# A minibinder on the helix and sheet of an amidase

The binder covers a largely nonpolar surface of N-acetylmuramoyl-L-alanine amidase from Gammaproteobacteria, made up of one face of a helix, the strands beside it and the surrounding loops. All structures and binding outcomes here are computed predictions, and none has been measured.

Target sequence, possibly a single domain: MTGIIIHCADTPNGRETTAADIDLWHGQRKPPFTRMQDACVGTGPWVGKGQHAVDLKHIGYHFVIRINGAVEVGRRLSETGAHCRGYNQKSIGICLAGTDKFTLEQWQSLKALVTGLQIKLNSLYKAELDVKGHRQLNSAKTCPGFDVPAWLENNRQPLPGHVLTLDNAQEKARES

Starting 70-residue binder: MDFEFEPTEEGIFFDEDGNFYLEIGQVKYGDEVYSLLLRIRKNKSTPRPYLIPPDKYSKDDLIPLDKLDN

Modelled complex:
């Protein structure tokens, strides 16, 4: 495990996209993404039922960050992803709902999650995991819609021009 | 007074209210083993560290690490 790769769902800014939505889309691919283990719940004594007990059979990402900033779990941390060709076995995939503008809640959760994952995984592998956007590893992509190096250099604060507010989302929806 | 730390490969946990935690590893202190957790809080940009004793399953059993100053 050497890195974290940040993605977006390439969905309209402000439209809710869940791990279950992405799981459906990844199962509709030809060929579909598959998993050896289809349980999506956490590992350990606190694995609860209800809000996080979702049977995800196809999702390629390890995490999804919803519009409201909620972090949903896809693949287990040790499970090979399906999110970036050539990097799936050695990276964690994080997907933000949207295209290129994200809510303040999403930005806060992204910072907390990436920071927490680096603390955990740097300790486990005795190395510093890099953090990259999908487009840094595939020049044909625009995902995740912002410059991840610039975000890291800006103390992981929201990037200007990439913050979605309720007013911006409502105006964009009416214009479309 | 000796600390032993063993990082863990997995470690995604949710409490009974659905709060999200990452386990960093296990800390052995004397004869006790604790899990070292980072809480990933919605709408907060900084993870918060906790310990939890063995065989405990409740958020009420969490020991905030920032409250353990000697």
């Amino acid at each position: 495990m050497t890195g974290i790769i940040i993605h977006c769902a390439d969905t309209p800014n402000g439209r809710e996209t869940t791990a279950a939505d992405i799981d459906l889309w990844h199962g509709q691919r030809k060929p579909p993404f598959t998993r050896m283990q289809d349980a999506c719940v956490g590992t350990g004594p606190w694995v609860g039922k209800g809000q996080h007990a979702v049977d995800l059979k196809h999702i390629g990402y390890h995490f999804v960050i919803r519009i409201n900033g909620a972090v949903e779990v896809g693949r287990r941390l040790s499970e090979t992803g399906a999110h970036c060709r050539g990097y799936n076995q050695k990276s964690i995939g994080i997907c933000l709902a949207g295209t290129d503008k994200f809510t303040l809640e999403q930005w806060q959760s992204l910072k907390a999650l990436v920071t927490g994952l680096q603390i955990k995984l740097n300790s486990l592998y005795k190395a510093e995991l890099d953090v990259k956007g999908h487009r840094q590893l595939n020049s044909a992509k625009t995902c995740p819609g912002f410059d991840v190096p610039a975000w890291l250099e800006n103390n992981r604060q929201p990037l200007p021009g990439h913050v979605l507010t309720l007013d911006n989302a409502q105006e964009k929806a009416r214009e479309s | 007074m000796d600390f032993e730390f063993e990082p863990t490969e997995e470690g995604i946990f949710f409490d009974e209210d659905g709060n999200f935690y990452l386990e960093i590893g296990q800390v052995k202190y004397g004869d006790e083993v604790y899990s070292l957790l980072l809480r990933i809080r919605k709408n907060k940009s900084t993870p918060r560290p906790y310990l939890i004793p063995p065989d405990k399953y409740s958020k009420d059993d969490l020991i905030p690490l920032d409250k353990l100053d000697n």

Each step mutates the baseline, the best binder so far.

## Binder loops and strands along the target helix

Step 1, Phe5Met + Ser45Leu, gives a large predicted loss. In the baseline, binder Phe5 grazes target Ser123, and Ser45, in a binder loop, rests against target Lys111. The variant cannot be placed reliably, so contacts do not reveal which mutation is responsible.

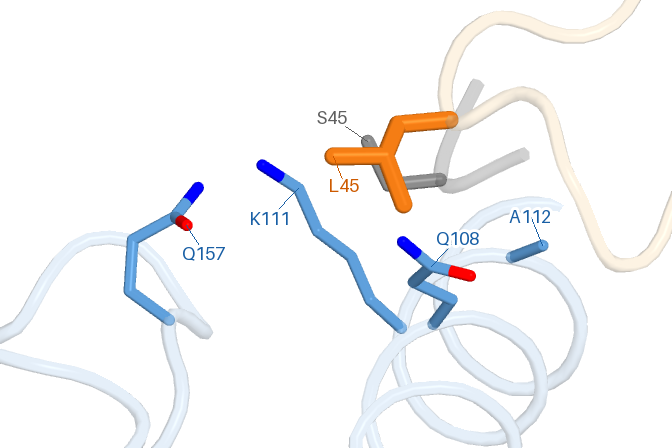
Ser45Leu, with the old side chain in gray, the new one in orange, and target Gln108, Lys111 and Ala112 in blue. In every panel, a dashed line is a polar contact in that particular model; the text counts only contacts that most of the models share.

Step 2, Glu9Ile + Asp15Ile + Glu23His, makes a much poorer predicted binder. Binder Glu9 lies against target Ser78 and Leu124, Asp15 meets target Trp46, and the Glu23 backbone hydrogen-bonds to target Lys120. No dependable pose emerges after mutation. Removing three negative charges may be unfavorable near the target's lysine.

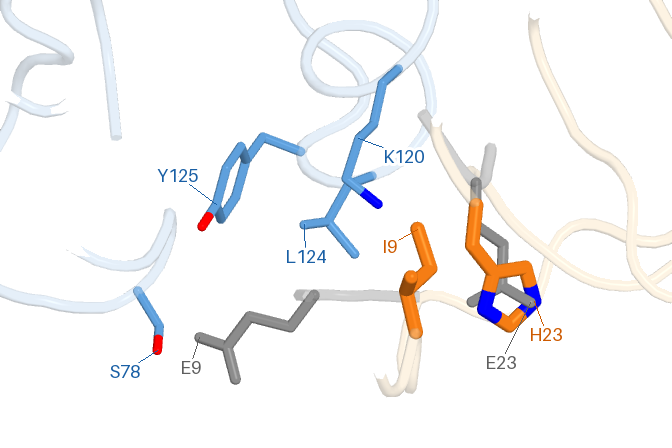
Glu9Ile + Glu23His overlaid on the earlier pose, with target Ser78, Lys120 and Leu124.

Step 3, Phe13Tyr + Ile40Phe + Ser45Ala, brings a predicted gain and becomes the baseline. On the binder's fourth strand, Phe40 keeps isoleucine's contacts with target Ala112 and Leu113 and also reaches Val71. Binder Tyr13 gives up target Gly44, Pro45 and Trp46, while Ala45 trades target Lys111 for a light touch on Gln108. The pose shifts, bringing binder Phe14 onto target Thr43 and binder Leu65 onto target Gly42. The larger ring at position 40 plausibly fills nonpolar space between helix and sheet, though its effect is not isolated.

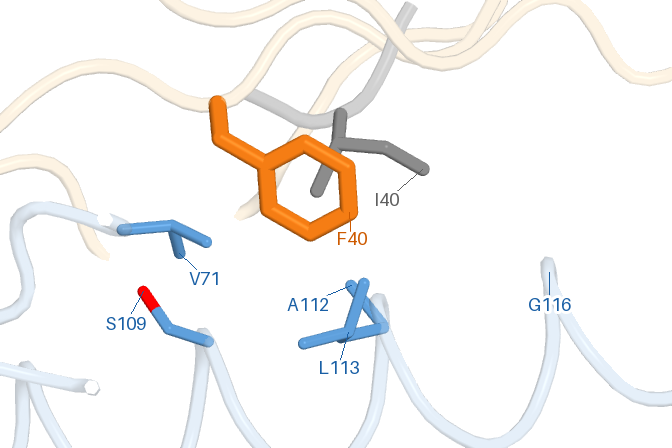
Ile40Phe with target Val71, Ser109, Ala112 and Leu113.

Step 4, Pro7His + Glu10Tyr + Glu16Asp, is a large predicted loss. Binder Pro7 sits on target Ser123 and Leu124, and Glu16 only brushes target Lys49 and Gln51. Binder Glu10 hydrogen-bonds to the backbone of target Leu77 and Ser78 and to the Ser78 side chain. The variant's placement is uncertain, but tyrosine seems unlikely to reproduce the bonds of a compact carboxylate.

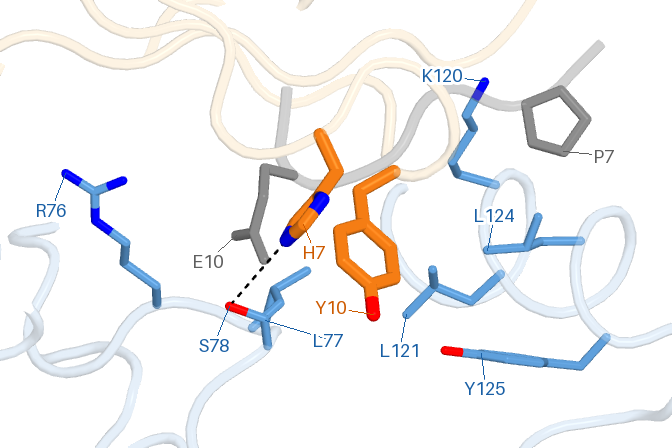
Glu10Tyr + Pro7His with target Leu77, Ser78, Lys120 and Leu124.

Step 5, Thr8Val + Glu16Gln, yields a better predicted binder, and both mutations carry forward. In the binder loop, Val8 loses threonine's side-chain hydrogen bond to target Lys120 but keeps the backbone one, so the hydroxyl appears dispensable. Binder Gln16 skims target Gly50 instead of Lys49 and Gln51. Elsewhere, binder Leu38 gains target Ala112 and binder Lys42 gains target Trp46. Contacts at the mutated sites do not themselves explain the gain.

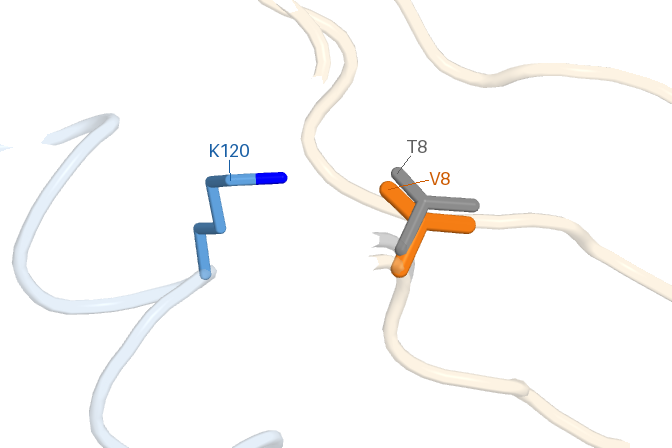
Thr8Val beside target Lys120.

## The binder's second strand and the region around target Trp46

Step 6, Phe14Tyr + Tyr21Leu, produces a large predicted loss. Binder Phe14 nestles against target Thr43 and Gln51, whereas Tyr14 makes only glancing contact with target Val41, Trp46, Val47 and Val73. Binder position 21 has no lasting contact before or after. The pose changes, pulling binder Lys42 off target Trp46 and binder Leu65 off target Val41 and Gly42.

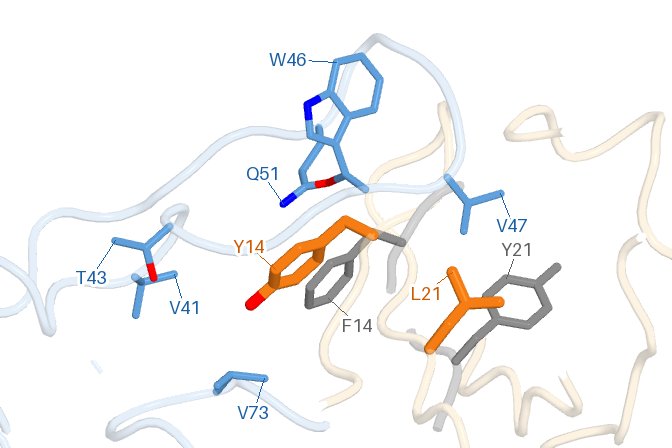
Phe14Tyr + Tyr21Leu with target Thr43, Trp46, Gln51 and Val73.

In step 7, Phe14Tyr + Gln16Glu + Tyr57Gln is a far poorer predicted binder. Tyr14 moves to target Val73, Glu16 grazes target Val47 and Gly48, and Gln57, in the binder's helix, settles on target Pro45 and Trp46. Binder Tyr13 and Tyr21 also reach that tryptophan, while binder Lys42 and Leu65 again lose their partners. More packing around target Trp46 apparently does not compensate.

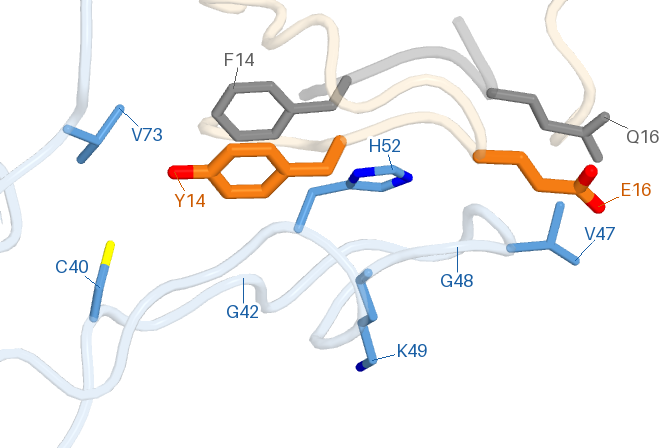
Phe14Tyr + Gln16Glu with target Val47, Gly48 and Val73.

Step 8, Phe14Tyr + Ile24Leu, also gives a large predicted loss. In a shifted pose, Tyr14 lies against target His52 and Val73 and hydrogen-bonds to the latter's backbone. On the binder's third strand, Leu24 keeps target Gly116 but loses isoleucine's contacts with Ile119 and Lys120. Binder Glu10 also stops packing against target Arg76 and Leu77. The new hydrogen bond seems to come at the cost of fit elsewhere.

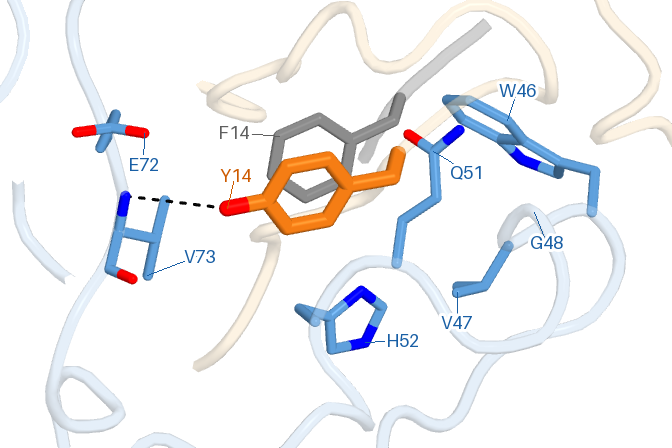
Phe14Tyr with target Gln51, His52 and Val73.

Step 9, Phe14Tyr + Tyr50Phe + Tyr57Gln, is a poorer predicted binder. Tyr14 retains target Gln51 but exchanges Thr43 for Val73. Binder position 50 still has no steady partner, and Gln57 brushes target Pro45 and Trp46. The binder moves, losing its Lys42 and Leu65 contacts, while its Asn43 backbone gains a hydrogen bond to target Asn68, which may soften the loss.

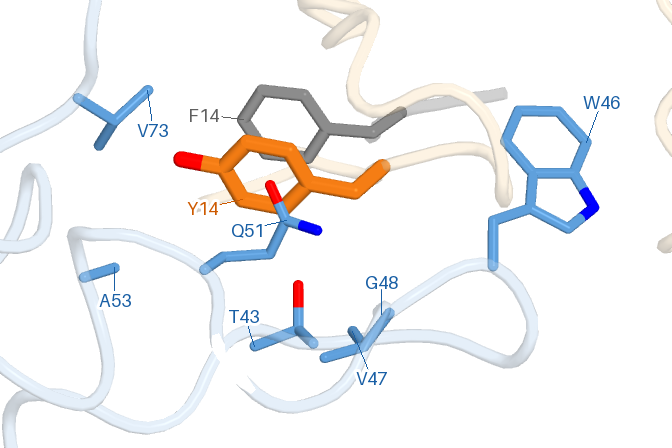
Phe14Tyr with target Thr43, Gln51 and Val73.

With Phe14Tyr + Phe20Ile, step 10 shows a large predicted loss. The pose shifts, and Tyr14 lands on target Trp46 and His52. Binder Phe20 spans target Phe63, Val71 and Val73, but the smaller Ile20 reaches only Val71. Phe14Tyr is never tested alone, yet every variant carrying it moves the binder and takes that ring off target Thr43, suggesting that the added hydroxyl does not suit the baseline pose.

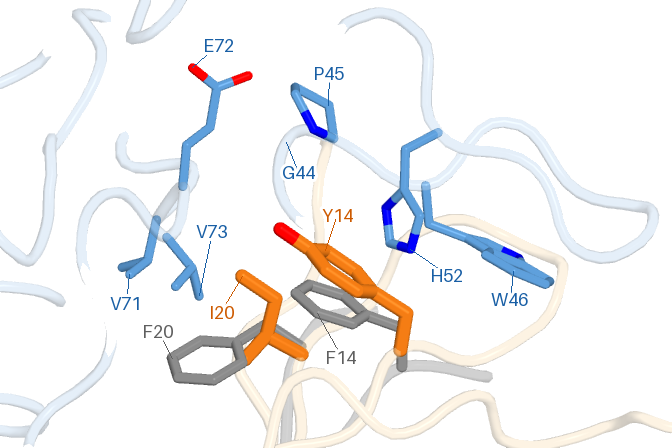
Phe14Tyr + Phe20Ile with target Trp46, His52, Val71 and Val73.

## The loop at target Ser78 and the binder's tail

Step 11, Glu10Gln + Asp17His + Leu68Ala, leaves a much poorer predicted binder. Gln10 keeps the backbone hydrogen bond to target Lys120 but loses glutamate's whole grip on target Arg76, Leu77 and Ser78. An amide probably suits this loop less well than a carboxylate, which accepts hydrogen bonds at both oxygens. Binder Ala68 also loses leucine's contacts with target Gln51 and Ala53, so the cause may be shared. Binder position 17 makes no steady contact in either form.

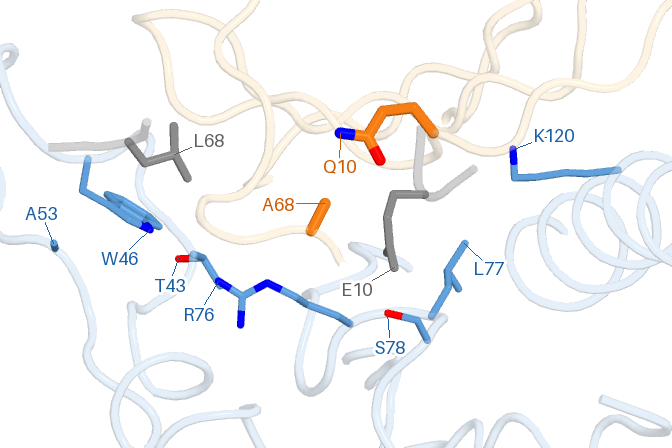
Glu10Gln + Leu68Ala with target Ala53, Arg76, Leu77 and Ser78.

Step 12, Leu38Ile + Leu65Trp, results in a predicted loss. Binder Leu38 rests on target Ala112, which Ile38 merely skims, along with target Gly116. In the binder's tail, Leu65 fits against target Val41 and Gly42, but Trp65 finds no stable partner. The pose shifts and binder Leu68 leaves target Ala53, perhaps because the indole is too bulky for leucine's site.

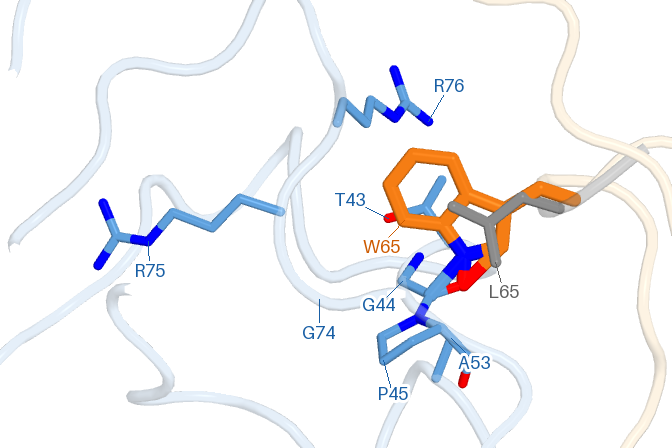
Leu65Trp with target Thr43, Ala53 and Arg76.

## The binder's sheet and its flanking loops

Step 13, Asp15Arg + Phe40Met, brings a large predicted loss. Binder Asp15 has no persistent contact in this baseline, whereas Phe40 lies among target Val71, Ser109, Ala112 and Leu113. The variant has no trustworthy pose. Flexible methionine may fill the site less well than a ring, but the charge reversal could also contribute.

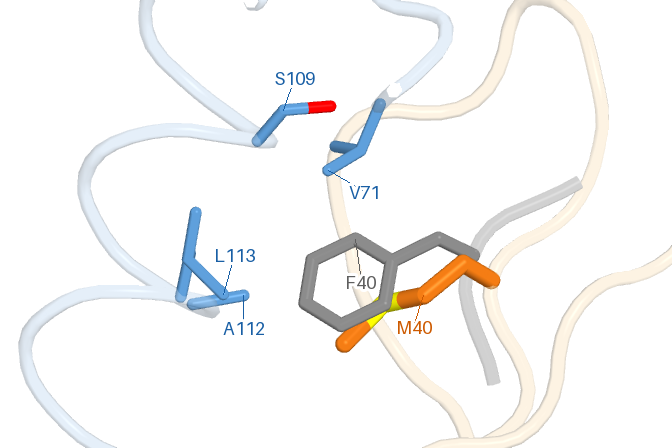
Phe40Met overlaid on the earlier pose, with target Val71, Ser109, Ala112 and Leu113.

Step 14, Phe14Gln + Lys44His, is a far poorer predicted binder. Gln14 loses the ring's packing on target Thr43 and Gln51 and only grazes Trp46 and Ala53. Binder His44 lightly touches target Gln108 and Ala112, where lysine has no steady contact. As the pose moves, binder Phe20 slips off target Val71. Together with the tyrosine variants, this suggests that binder position 14 prefers a wholly nonpolar ring.

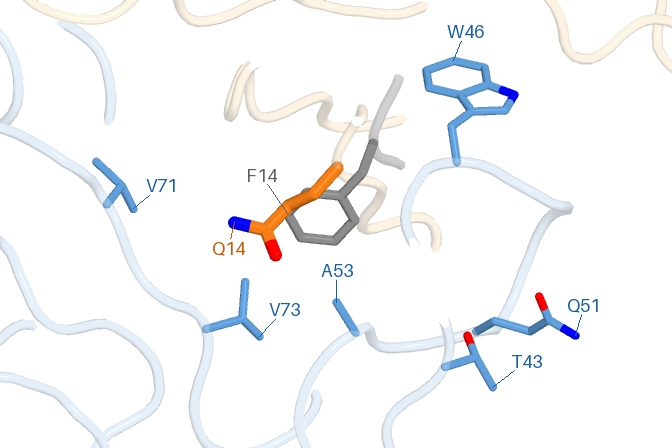
Phe14Gln with target Thr43, Trp46, Gln51 and Ala53.

In step 15, Gln16Glu + Ala45Gly + Pro47Phe gives a large predicted loss. Binder Ala45 fits against target Gly69, Glu105 and Ser109, while Gly45 just brushes target Lys111. Binder Pro47 covers target Gln108 and Ala112, and Phe47 instead meets target Ala112 and Gly116. Glu16 loses the faint contact with target Gly50. Added flexibility and bulk in the loop may explain why the binder shifts.

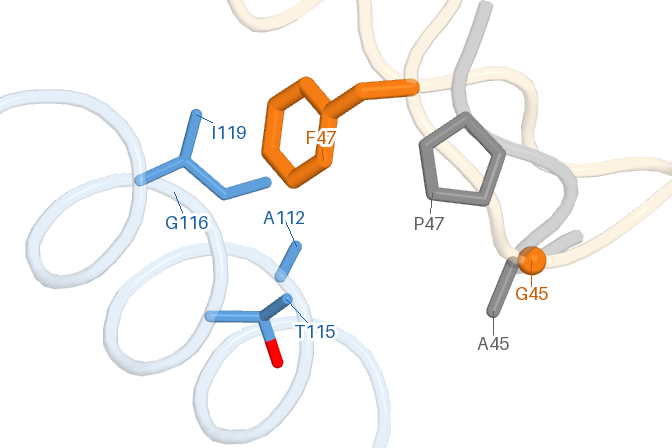
Ala45Gly + Pro47Phe, with the old binder overlaid on the new pose, beside target Ala112, Thr115 and Gly116.

Step 16, Glu9Gln + Ile24Met, makes a much poorer predicted binder. Gln9 still touches target Leu124, and Met24 keeps target Gly116, Ile119 and Lys120. Elsewhere, binder Leu38 loses target Ala112 and binder Leu65 loses target Val41. These small changes do not account for the size of the loss, though the missing charge or isoleucine's branched shape could matter.

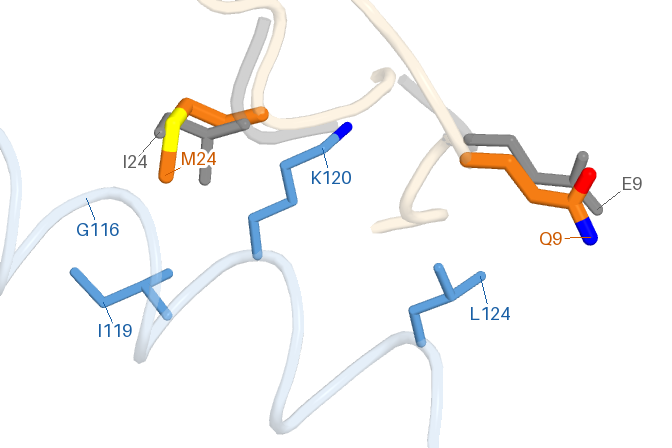
Ile24Met + Glu9Gln with target Gly116, Ile119, Lys120 and Leu124.

Step 17, Leu22Gln + Leu65Ile, is a large predicted loss. Binder Leu22 lies on target Gly116, Leu117 and Lys120, where glycine leaves room on the helix face, and Leu65 contacts target Val41 and Gly42. The variant finds no reliable placement. Burying a polar amide against the helix is a plausible cause, although the tail mutation cannot be excluded.

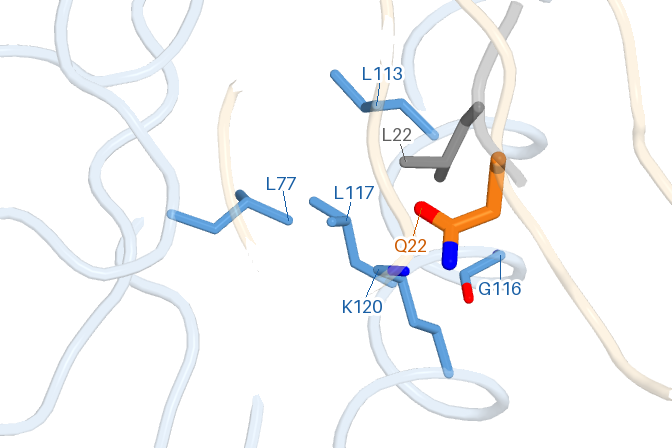
Leu22Gln overlaid on the earlier pose, with target Gly116, Leu117 and Lys120.

## The whole interface

The best design is the baseline from step 5, carrying Thr8Val + Phe13Tyr + Glu16Gln + Ile40Phe + Ser45Ala. It is a far better predicted binder than the start, and its interface is modelled with confidence.

Final sequence: MDFEFEPVEEGIYFDQDGNFYLEIGQVKYGDEVYSLLLRFRKNKATPRPYLIPPDKYSKDDLIPLDKLDN

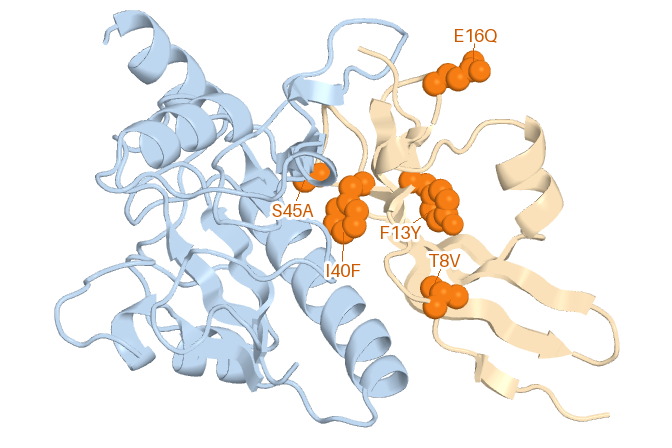
The final complex, with the target in pale blue, the binder in pale orange and side chains that differ from the start as orange spheres.

The predictions favor a nonpolar sheet laid across the target's helix and strands. Binder Phe40 bridges target Val71 and the helix, binder Ile12 and Phe20 cover target Phe63 and Val73, and binder Leu22, Ile24 and Leu38 supply aliphatic packing along the helix. The main polar anchor appears to be the binder's Glu10 carboxylate at target Leu77 and Ser78, supported by backbone hydrogen bonds from binder positions 8, 10 and 23 to target Lys120.

At the binder's edges, the predictions favor phenylalanine at 14, compact alanine and proline at 45 and 47, and leucines at 65 and 68. They disfavor replacing Glu10, adding polarity at 14 or 22, removing the rings at 20 or 40, reshaping Ile24 and enlarging Leu65. Because every step combines mutations, each of these preferences remains an inference.